Client: The target is a DUF1797 family protein from Lactobacillaceae: MMKSKLIPIIKRLQAMTLAKDAHDQRREFTAYGVYVCEVIYRQSENEFIIVRNREQEQLVFDDLDLAAIEIFNCLYDFYESF

The starting antibody Fv, numbered sequentially along each chain, is: VH: EVQLQQSGAELVKPGASVKLSCTASGFTSTRNYSHWVKQRPEQGLEWIGRINMSDGDTRYDPKFQGKATITADTSSNSAYLQVSSLTSEDTAVYYCARRLRGDFGLAYWGQGTSVTVSS VL: DIQMTQTTSSLSASLGDRVTISCRASQDIIRLLNWYQQKPDGTVKLLIYYSNRLRSGVPSRFSGSGSGTDYSLTISNLEQEDVATYFCQQDYTLPYTFGGGTKLEIK

Predicted structure:
């Protein structure tokens, strides 16, 4: 059975939309123990905000699937740069 | 260069209504939100609500439900704030502000419109 | 509603000073905090967003920090044009809410 790297990301994002606590509405994504990006769920607009620490980069999505794809791409690009 | 131009100052009587306008230039897309903020000296800044310029969806602070109505005209890139049943509590400067979809914070502000309610 | 508290309502400082303005949220807002400058003529500008990110065109002497419930705005090398009232604001939950403001004066 093939193992999806996207399904765990989707499940994490879904859990964030159901959470009531601010601590559960922020998630870091790492590769090899290294920080790659952070996702925040902004309740006010029902948006996922994907933040990279360098160069003040951020992307905003109001679609869970698009947010998951972006996180997957961030992790994939990181893996490919080594 | 986004610019927001608000309508002129208003002197109105208690019990009346007022409709303020805010027209934007320099936006190339309707993917933005138009916000309204009230400022009285004793209370500072209060968020009234906002309208999504792309689909007309509105969100309000519950304190302004029934008092304030936000509308938009996408063809003129304008947003409006109507404040009804005016009392002295409504005397304030009213700001419009715009946020692009995907931005943090209210990046663009109008010059403010002074509304004075006096008998 | 999330209450935003700026305990210092006014602050007096000298040109060239470093000043820090504090803002506290009534609950964790996960860095969804912005800083605005309102000049005496009423002009409002966004300075800092997402706790510590400087808006393009804002002088680098402005900086922000904080997480959770405690946030601050720092102005280094104070200049005359910095005379203004400074507001923090959260955009994590509706309604959006502002701090009461901190008025900065040059003595």
């Amino acid at each position: 059975m093939m193992k999806s790297k996207l399904i765990p990301i989707i499940k994490r994002l879904q859990a964030m939309t159901l959470a009531k606590d601010a601590h559960d509405q922020r998630r870091e994504f790492t590769a090899y123990g290294v920080y790659v990006c952070e996702v925040i769920y902004r309740q006010s607009e029902n948006e996922f905000i994907i933040v990279r620490n360098r160069e003040q980069e951020q992307l905003v999505f109001d679609d869970l699937d698009l947010a998951a794809i972006e996180i997957f791409n961030c992790l994939y690009d990181f893996y490919e740069s080594f | 260069e986004v610019q927001l131009q608000q309508s002129g100052a208003e002197l109105v009587k208690p019990g009346a209504s007022v409709k303020l306008s805010c027209t934007a230039s320099g936006f190339t897309s309707t993917r933005n939100y138009s916000h309204w903020v009230k400022q009285r000296p004793e209370q500072g800044l209060e968020w009234i609500g906002r309208i999504n310029m792309s689909d007309g969806d509105t969100r309000y602070d519950p304190k302004f439900q029934g008092k304030a109505t936000i509308t938009a005209d996408t063809s003129s890139n304008s947003a409006y704030l109507q404040v009804s049943s005016l009392t002295s509590e409504d005397t304030a400067v009213y700001y419009c502000a715009r946020r692009l979809r995907g931005d943090f914070g209210l990046a663009y502000w109008g010059q403010g419109t002074s509304v004075t309610v006096s008998s | 509603d999330i209450q935003m508290t700026q305990t210092t309502s006014s602050l007096s400082a000298s040109l060239g000073d470093r000043v820090t303005i504090s803002c506290r949220a009534s609950q964790d807002i996960i860095r969804l905090l912005n800083w605005y400058q309102q000049k005496p003529d009423g002009t409002v500008k966004l300075l800092i967003y997402y706790s510590n990110r400087l808006r393009s065109g804002v002088p680098s002497r402005f900086s922000g920090s904080g997480s959770g419930t405690d946030y601050s705005l720092t102005i280094s090398n104070l200049e005359q044009e910095d005379v203004a009232t400074y507001f923090c604001q959260q955009d994590y939950t509706l309604p959006y809410t502002f701090g009461g403001g901190t008025k900065l004066e040059i003595k």

Where does it sit?

Consultant: On the target's strands around R42, I49 and Q58, and on the neighbouring helical residues S44 and E45. All structures and outcomes here are computed, not measured. Binder residues carry VH or VL; the rest are the target's.

Client: VH R99, in CDR-H3, pairs with E45 but lies near the like-charged R42. Would VH R99V be expected to raise or lower binding?

Consultant: Neither, by prediction, so the start remains the running best. Valine makes no lasting contact, while VH R101 picks up E47. Losing an attraction and a repulsion together may even out.

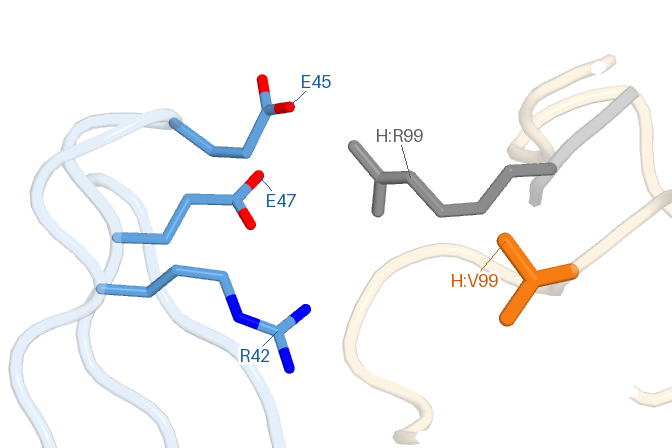
VH R99V near R42, E45 and E47, with the old side chain gray, the new orange and target residues blue. Only one of the repeated predictions is pictured each time, with dashes for its possible hydrogen bonds; only those that persist from model to model count as bonds in the text.

Client: VL D91, in CDR-L3, forms a salt bridge with R42 and a backbone hydrogen bond to S44. VL D91V: keep or toss?

Consultant: Either; predicted binding is about the same, and the running best stands. The backbone now bonds to R42, and the salt bridge seems dispensable.

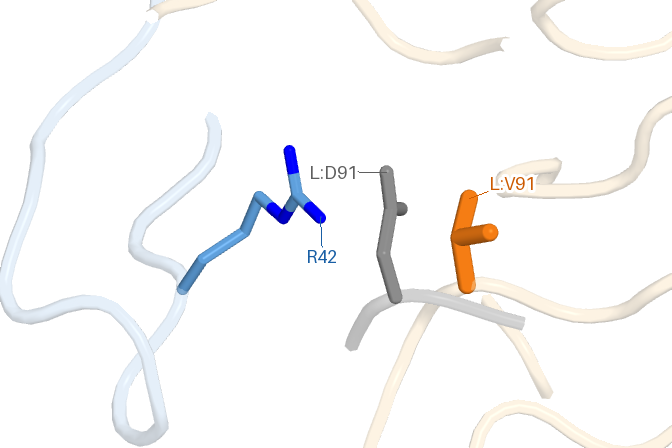
VL D91V beside R42.

Client: VH F104 rests against I49 and Q58, and VL L94 against S44. Is VH F104Y + VL L94R predicted to weaken or strengthen the association?

Consultant: It is predicted to weaken it greatly. No reliable binding arrangement emerges, so neither mutation can be singled out.

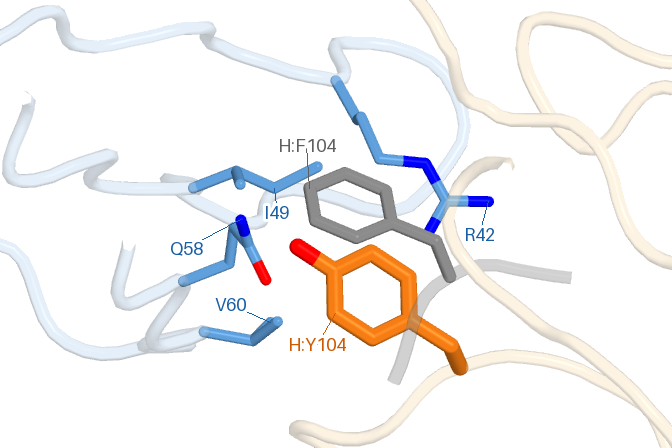
VH F104Y with R42, I49, Q58 and V60.

Client: Back to VH R99, between E45 and R42. Rank VH R99P against the running best.

Consultant: The running best is predicted to bind far more strongly; the candidate finds no convincing placement. Since valine is tolerated, proline probably distorts the loop's backbone.

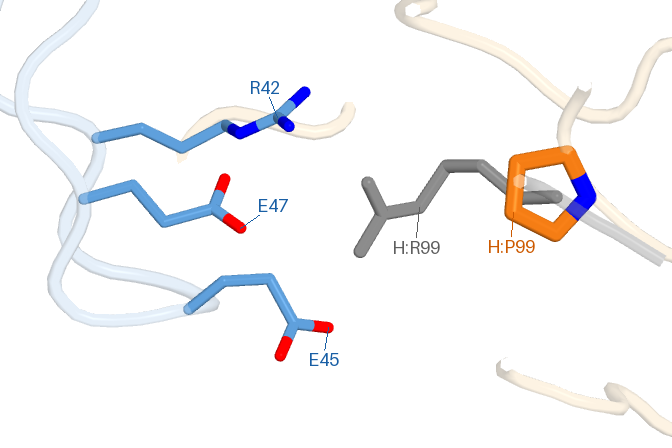
VH R99P, overlaid on the earlier pose, with R42, E45 and E47.

Client: VL I30, in CDR-L1, touches A22, Q25 and I40. VL R53, in CDR-L2, hydrogen-bonds to Q58 and the backbone of R52. Is VL I30W + R53N expected to make a weaker binder?

Consultant: No, a stronger one by prediction, and it becomes the running best. Tryptophan lies against R26 and I40, and asparagine keeps the Q58 bond. The broad ring may cover the strands better, though either mutation could be responsible.

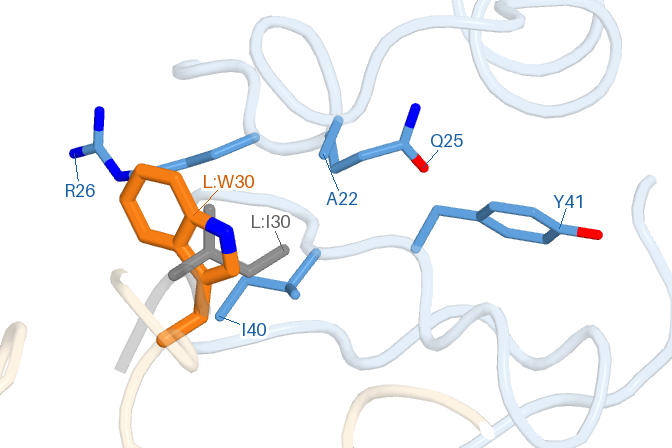
VL I30W with A22, Q25, R26 and I40.

Client: VH R59, in CDR-H2, now only grazes S44 and N46, while VL L32 contacts R42 and I49. Would VH R59Q + VL L32Y be expected to raise or lower binding?

Consultant: Lower it sharply, the prediction says. Glutamine holds no contact, tyrosine keeps only R42, and VL W30 loses R26. The larger ring may unsettle its neighbours, but the two effects are inseparable.

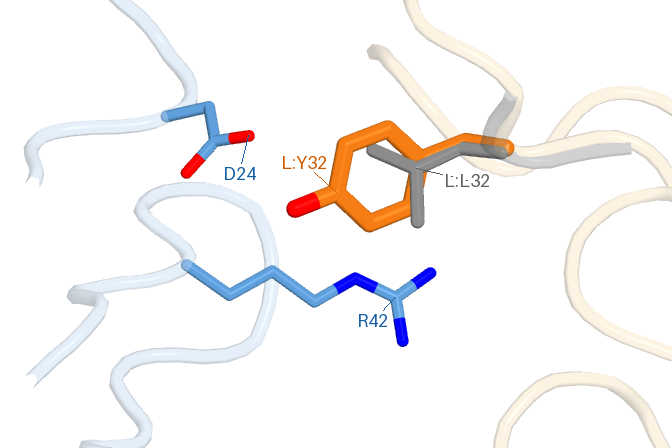
VL L32Y with D24 and R42, the old binder overlaid on the new pose.

Client: VL L94 sits against S44. VL L94H: keep or toss?

Consultant: Keep; predicted binding improves, giving a new running best. Histidine touches S44 and E45, bonding to S44 through its backbone and also hydrogen-bonding to E45. A polar ring probably suits this polar spot better than leucine.

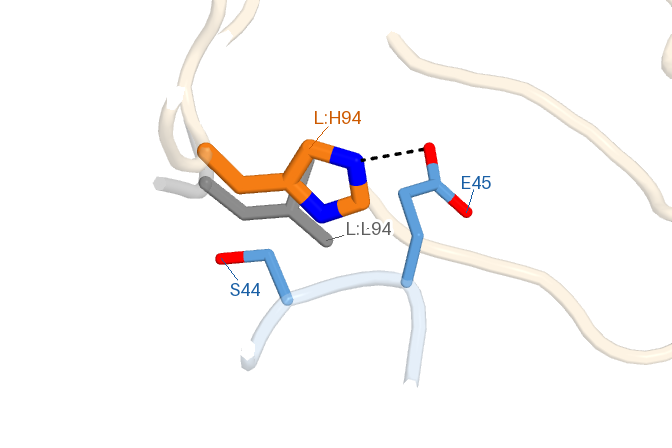
VL L94H with S44 and E45.

Client: VL L32 contacts I49, and VL Y96 lies against E45 and hydrogen-bonds to it. Does VL L32W + Y96N weaken or strengthen the modelled association?

Consultant: It weakens it considerably in the prediction. Tryptophan reaches Q25, I40 and R42, but asparagine loses E45, the binder shifts, and VH F104 leaves Q58 and V60. Crowding, the lost bond or both could be responsible.

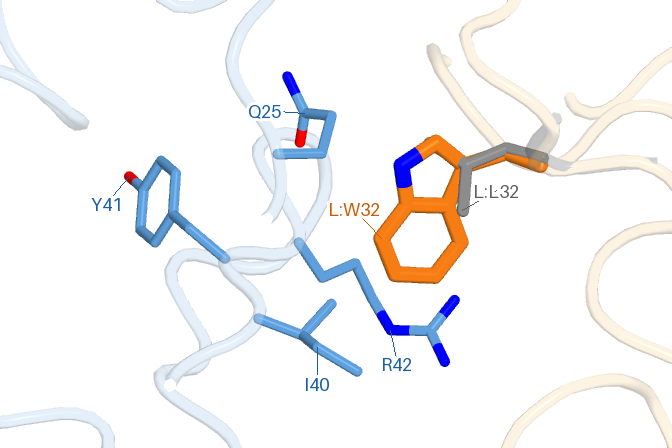
VL L32W with Q25, I40 and R42, the old binder overlaid on the new pose.

Client: VH R50, in CDR-H2, forms a salt bridge with E45. How does VH R50A rank against the running best?

Consultant: Far below it in predicted binding. Alanine reaches nothing. VH R99 pairs with E45 instead, apparently a poor substitute, which suggests VH R50 is an anchor.

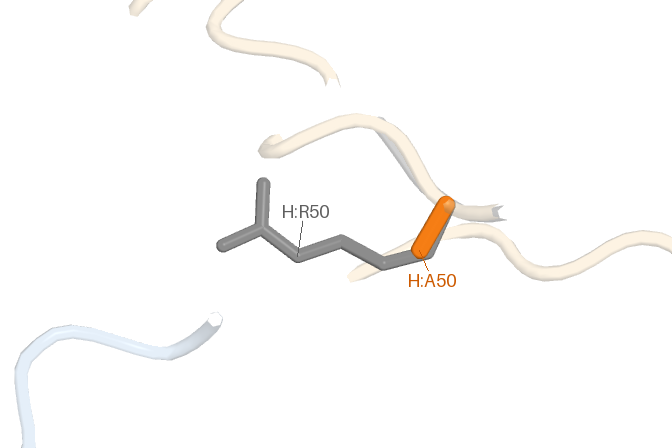
VH R50A, the old binder overlaid on the new pose, with no target residue close enough to draw.

Client: VH R99 now pairs with E47, still near R42. Is VH R99K expected to make a weaker binder?

Consultant: Yes, it is predicted to be weaker. Lysine loses the salt bridge yet stays near R42. It plausibly keeps the repulsion without the compensation, whereas valine sheds both.

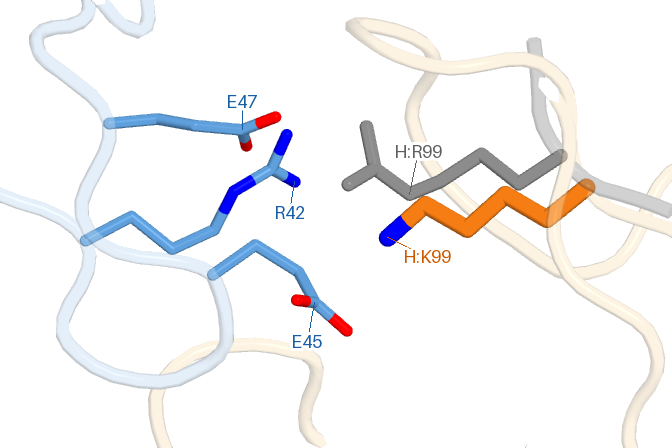
VH R99K with R42, E45 and E47.

Client: VL Y92 only brushes the target around Q25 and I40, and VL T93 hydrogen-bonds to S44. Would VL Y92L + T93R be expected to raise or lower binding?

Consultant: Raise it, by prediction; this is the new running best. Both residues meet D24, arginine through a salt bridge, and VL W30 gains D24 and Q25. Engaging this acidic loop residue probably helps, though the credit cannot be divided.

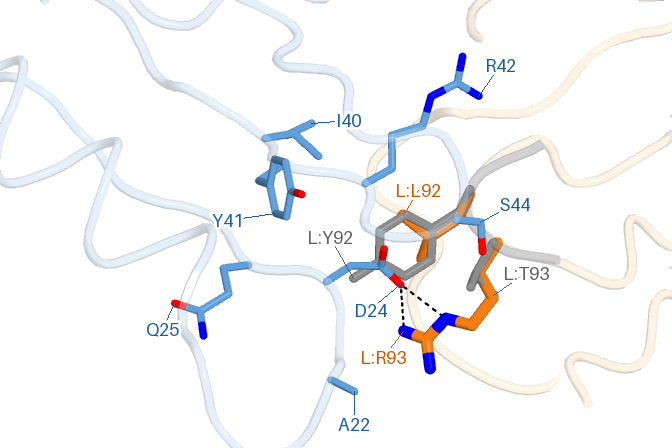
VL Y92L + T93R with D24, Q25, I40 and S44.

Client: VH R59 now bonds to the backbone of S44, and VL Y50, in CDR-L2, leans on Q58. VH R59S + VL Y50L: keep or toss?

Consultant: Toss; predicted binding is much worse. Leucine still meets Q58, but serine makes no stable contact. Shorter side chains may lack the necessary reach or coverage, at either position.

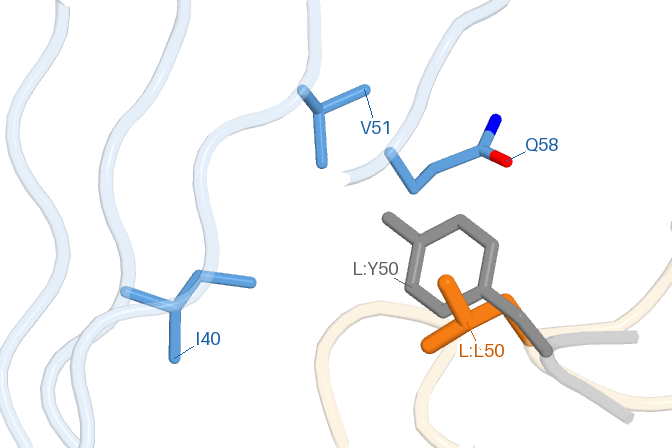
VL Y50L with I40, V51 and Q58.

Client: VH G102 hardly reaches E47 and V60, while VL R93 pairs with D24. Does VH G102I + VL R93P weaken or strengthen the computed association?

Consultant: It is predicted to weaken it markedly. Isoleucine gains V60, F61 and D62, but proline only skims S44, and VL W30 and VL L92 also lose D24. Releasing D24 is a plausible cause, although replacing glycine could strain CDR-H3 too.

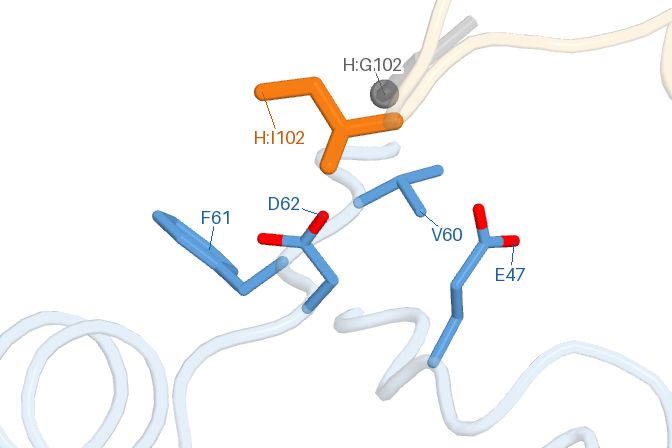
VH G102I with E47, V60, F61 and D62.

Client: VH F104 covers I49, Q58 and V60. Rank VH F104D against the running best.

Consultant: The running best is far stronger in predicted binding. Aspartate forms a salt bridge with R42 and a hydrogen bond to Q58, but abandons I49 and V60. Those polar bonds apparently cannot replace hydrophobic cover.

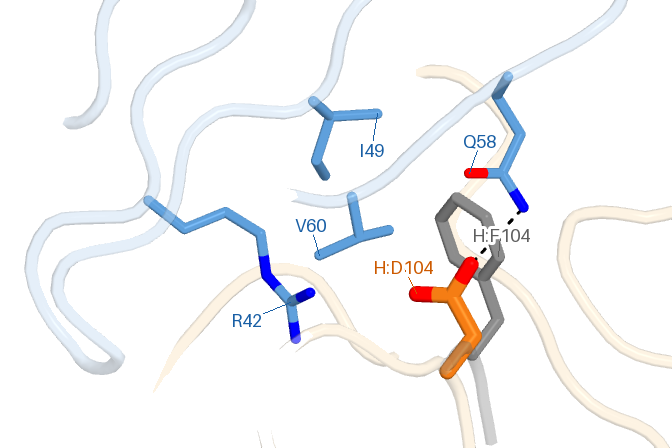
VH F104D with R42, I49, Q58 and V60.

Client: VL N53 hydrogen-bonds to Q58, and VL Y96 to E45. Is VL N53D + Y96F expected to make a weaker binder?

Consultant: Yes, much weaker by prediction. Aspartate keeps the Q58 bond, while phenylalanine touches E45 without bonding to it. The missing hydroxyl is a likely suspect, but the added charge may also matter.

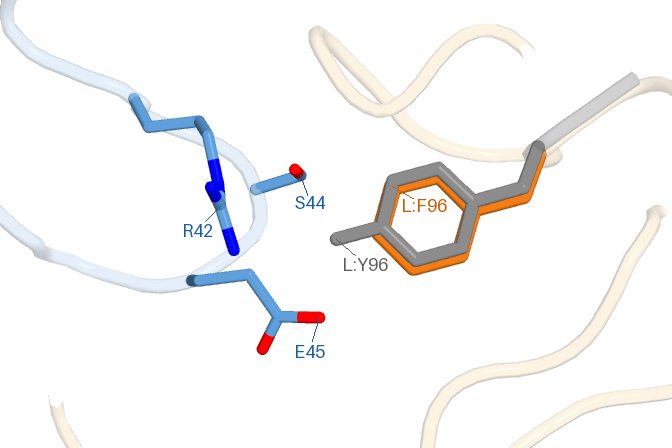
VL Y96F with R42, S44 and E45.

Client: Which design is best overall?

Consultant: The one carrying VL I30W + R53N + Y92L + T93R + L94H, with VH unchanged. It is predicted to bind far better than the start, with a confidently modelled interface: VH: EVQLQQSGAELVKPGASVKLSCTASGFTSTRNYSHWVKQRPEQGLEWIGRINMSDGDTRYDPKFQGKATITADTSSNSAYLQVSSLTSEDTAVYYCARRLRGDFGLAYWGQGTSVTVSS VL: DIQMTQTTSSLSASLGDRVTISCRASQDIWRLLNWYQQKPDGTVKLLIYYSNNLRSGVPSRFSGSGSGTDYSLTISNLEQEDVATYFCQQDLRHPYTFGGGTKLEIK

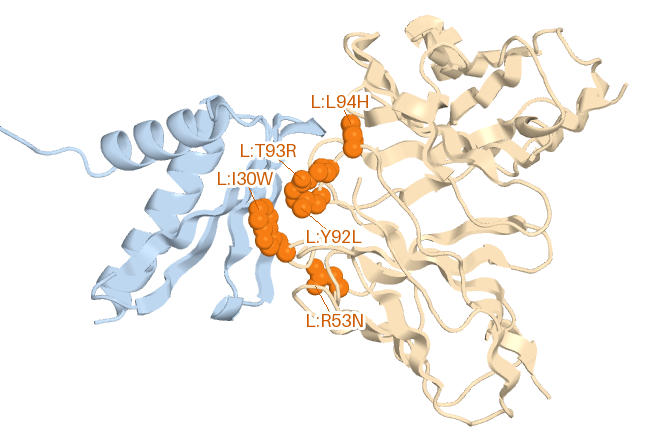
The final complex, with the target pale blue, the binder pale orange and side chains that differ from the start as orange spheres.

Client: What does this target want from a binder?

Consultant: The predictions favor surrounding E45 with a positive charge and hydrogen-bond donors: arginine at VH 50, histidine at VL 94 and probably tyrosine at VL 96. They also favor a hydrophobic ring at VH 104 over I49 and V60. On evidence from paired mutations, tryptophan at VL 30 suits R26 and I40, asparagine at VL 53 suits Q58, and leucine and arginine at VL 92 and 93 suit D24.

They disfavor alanine at VH 50, aspartate at VH 104, and proline or lysine at VH 99. Large rings at VL 32 and shorter residues at VH 59 also look risky, though both appear only in pairs. Salt bridges to R42 seem to offer little, so avoid trading hydrophobic contact for one.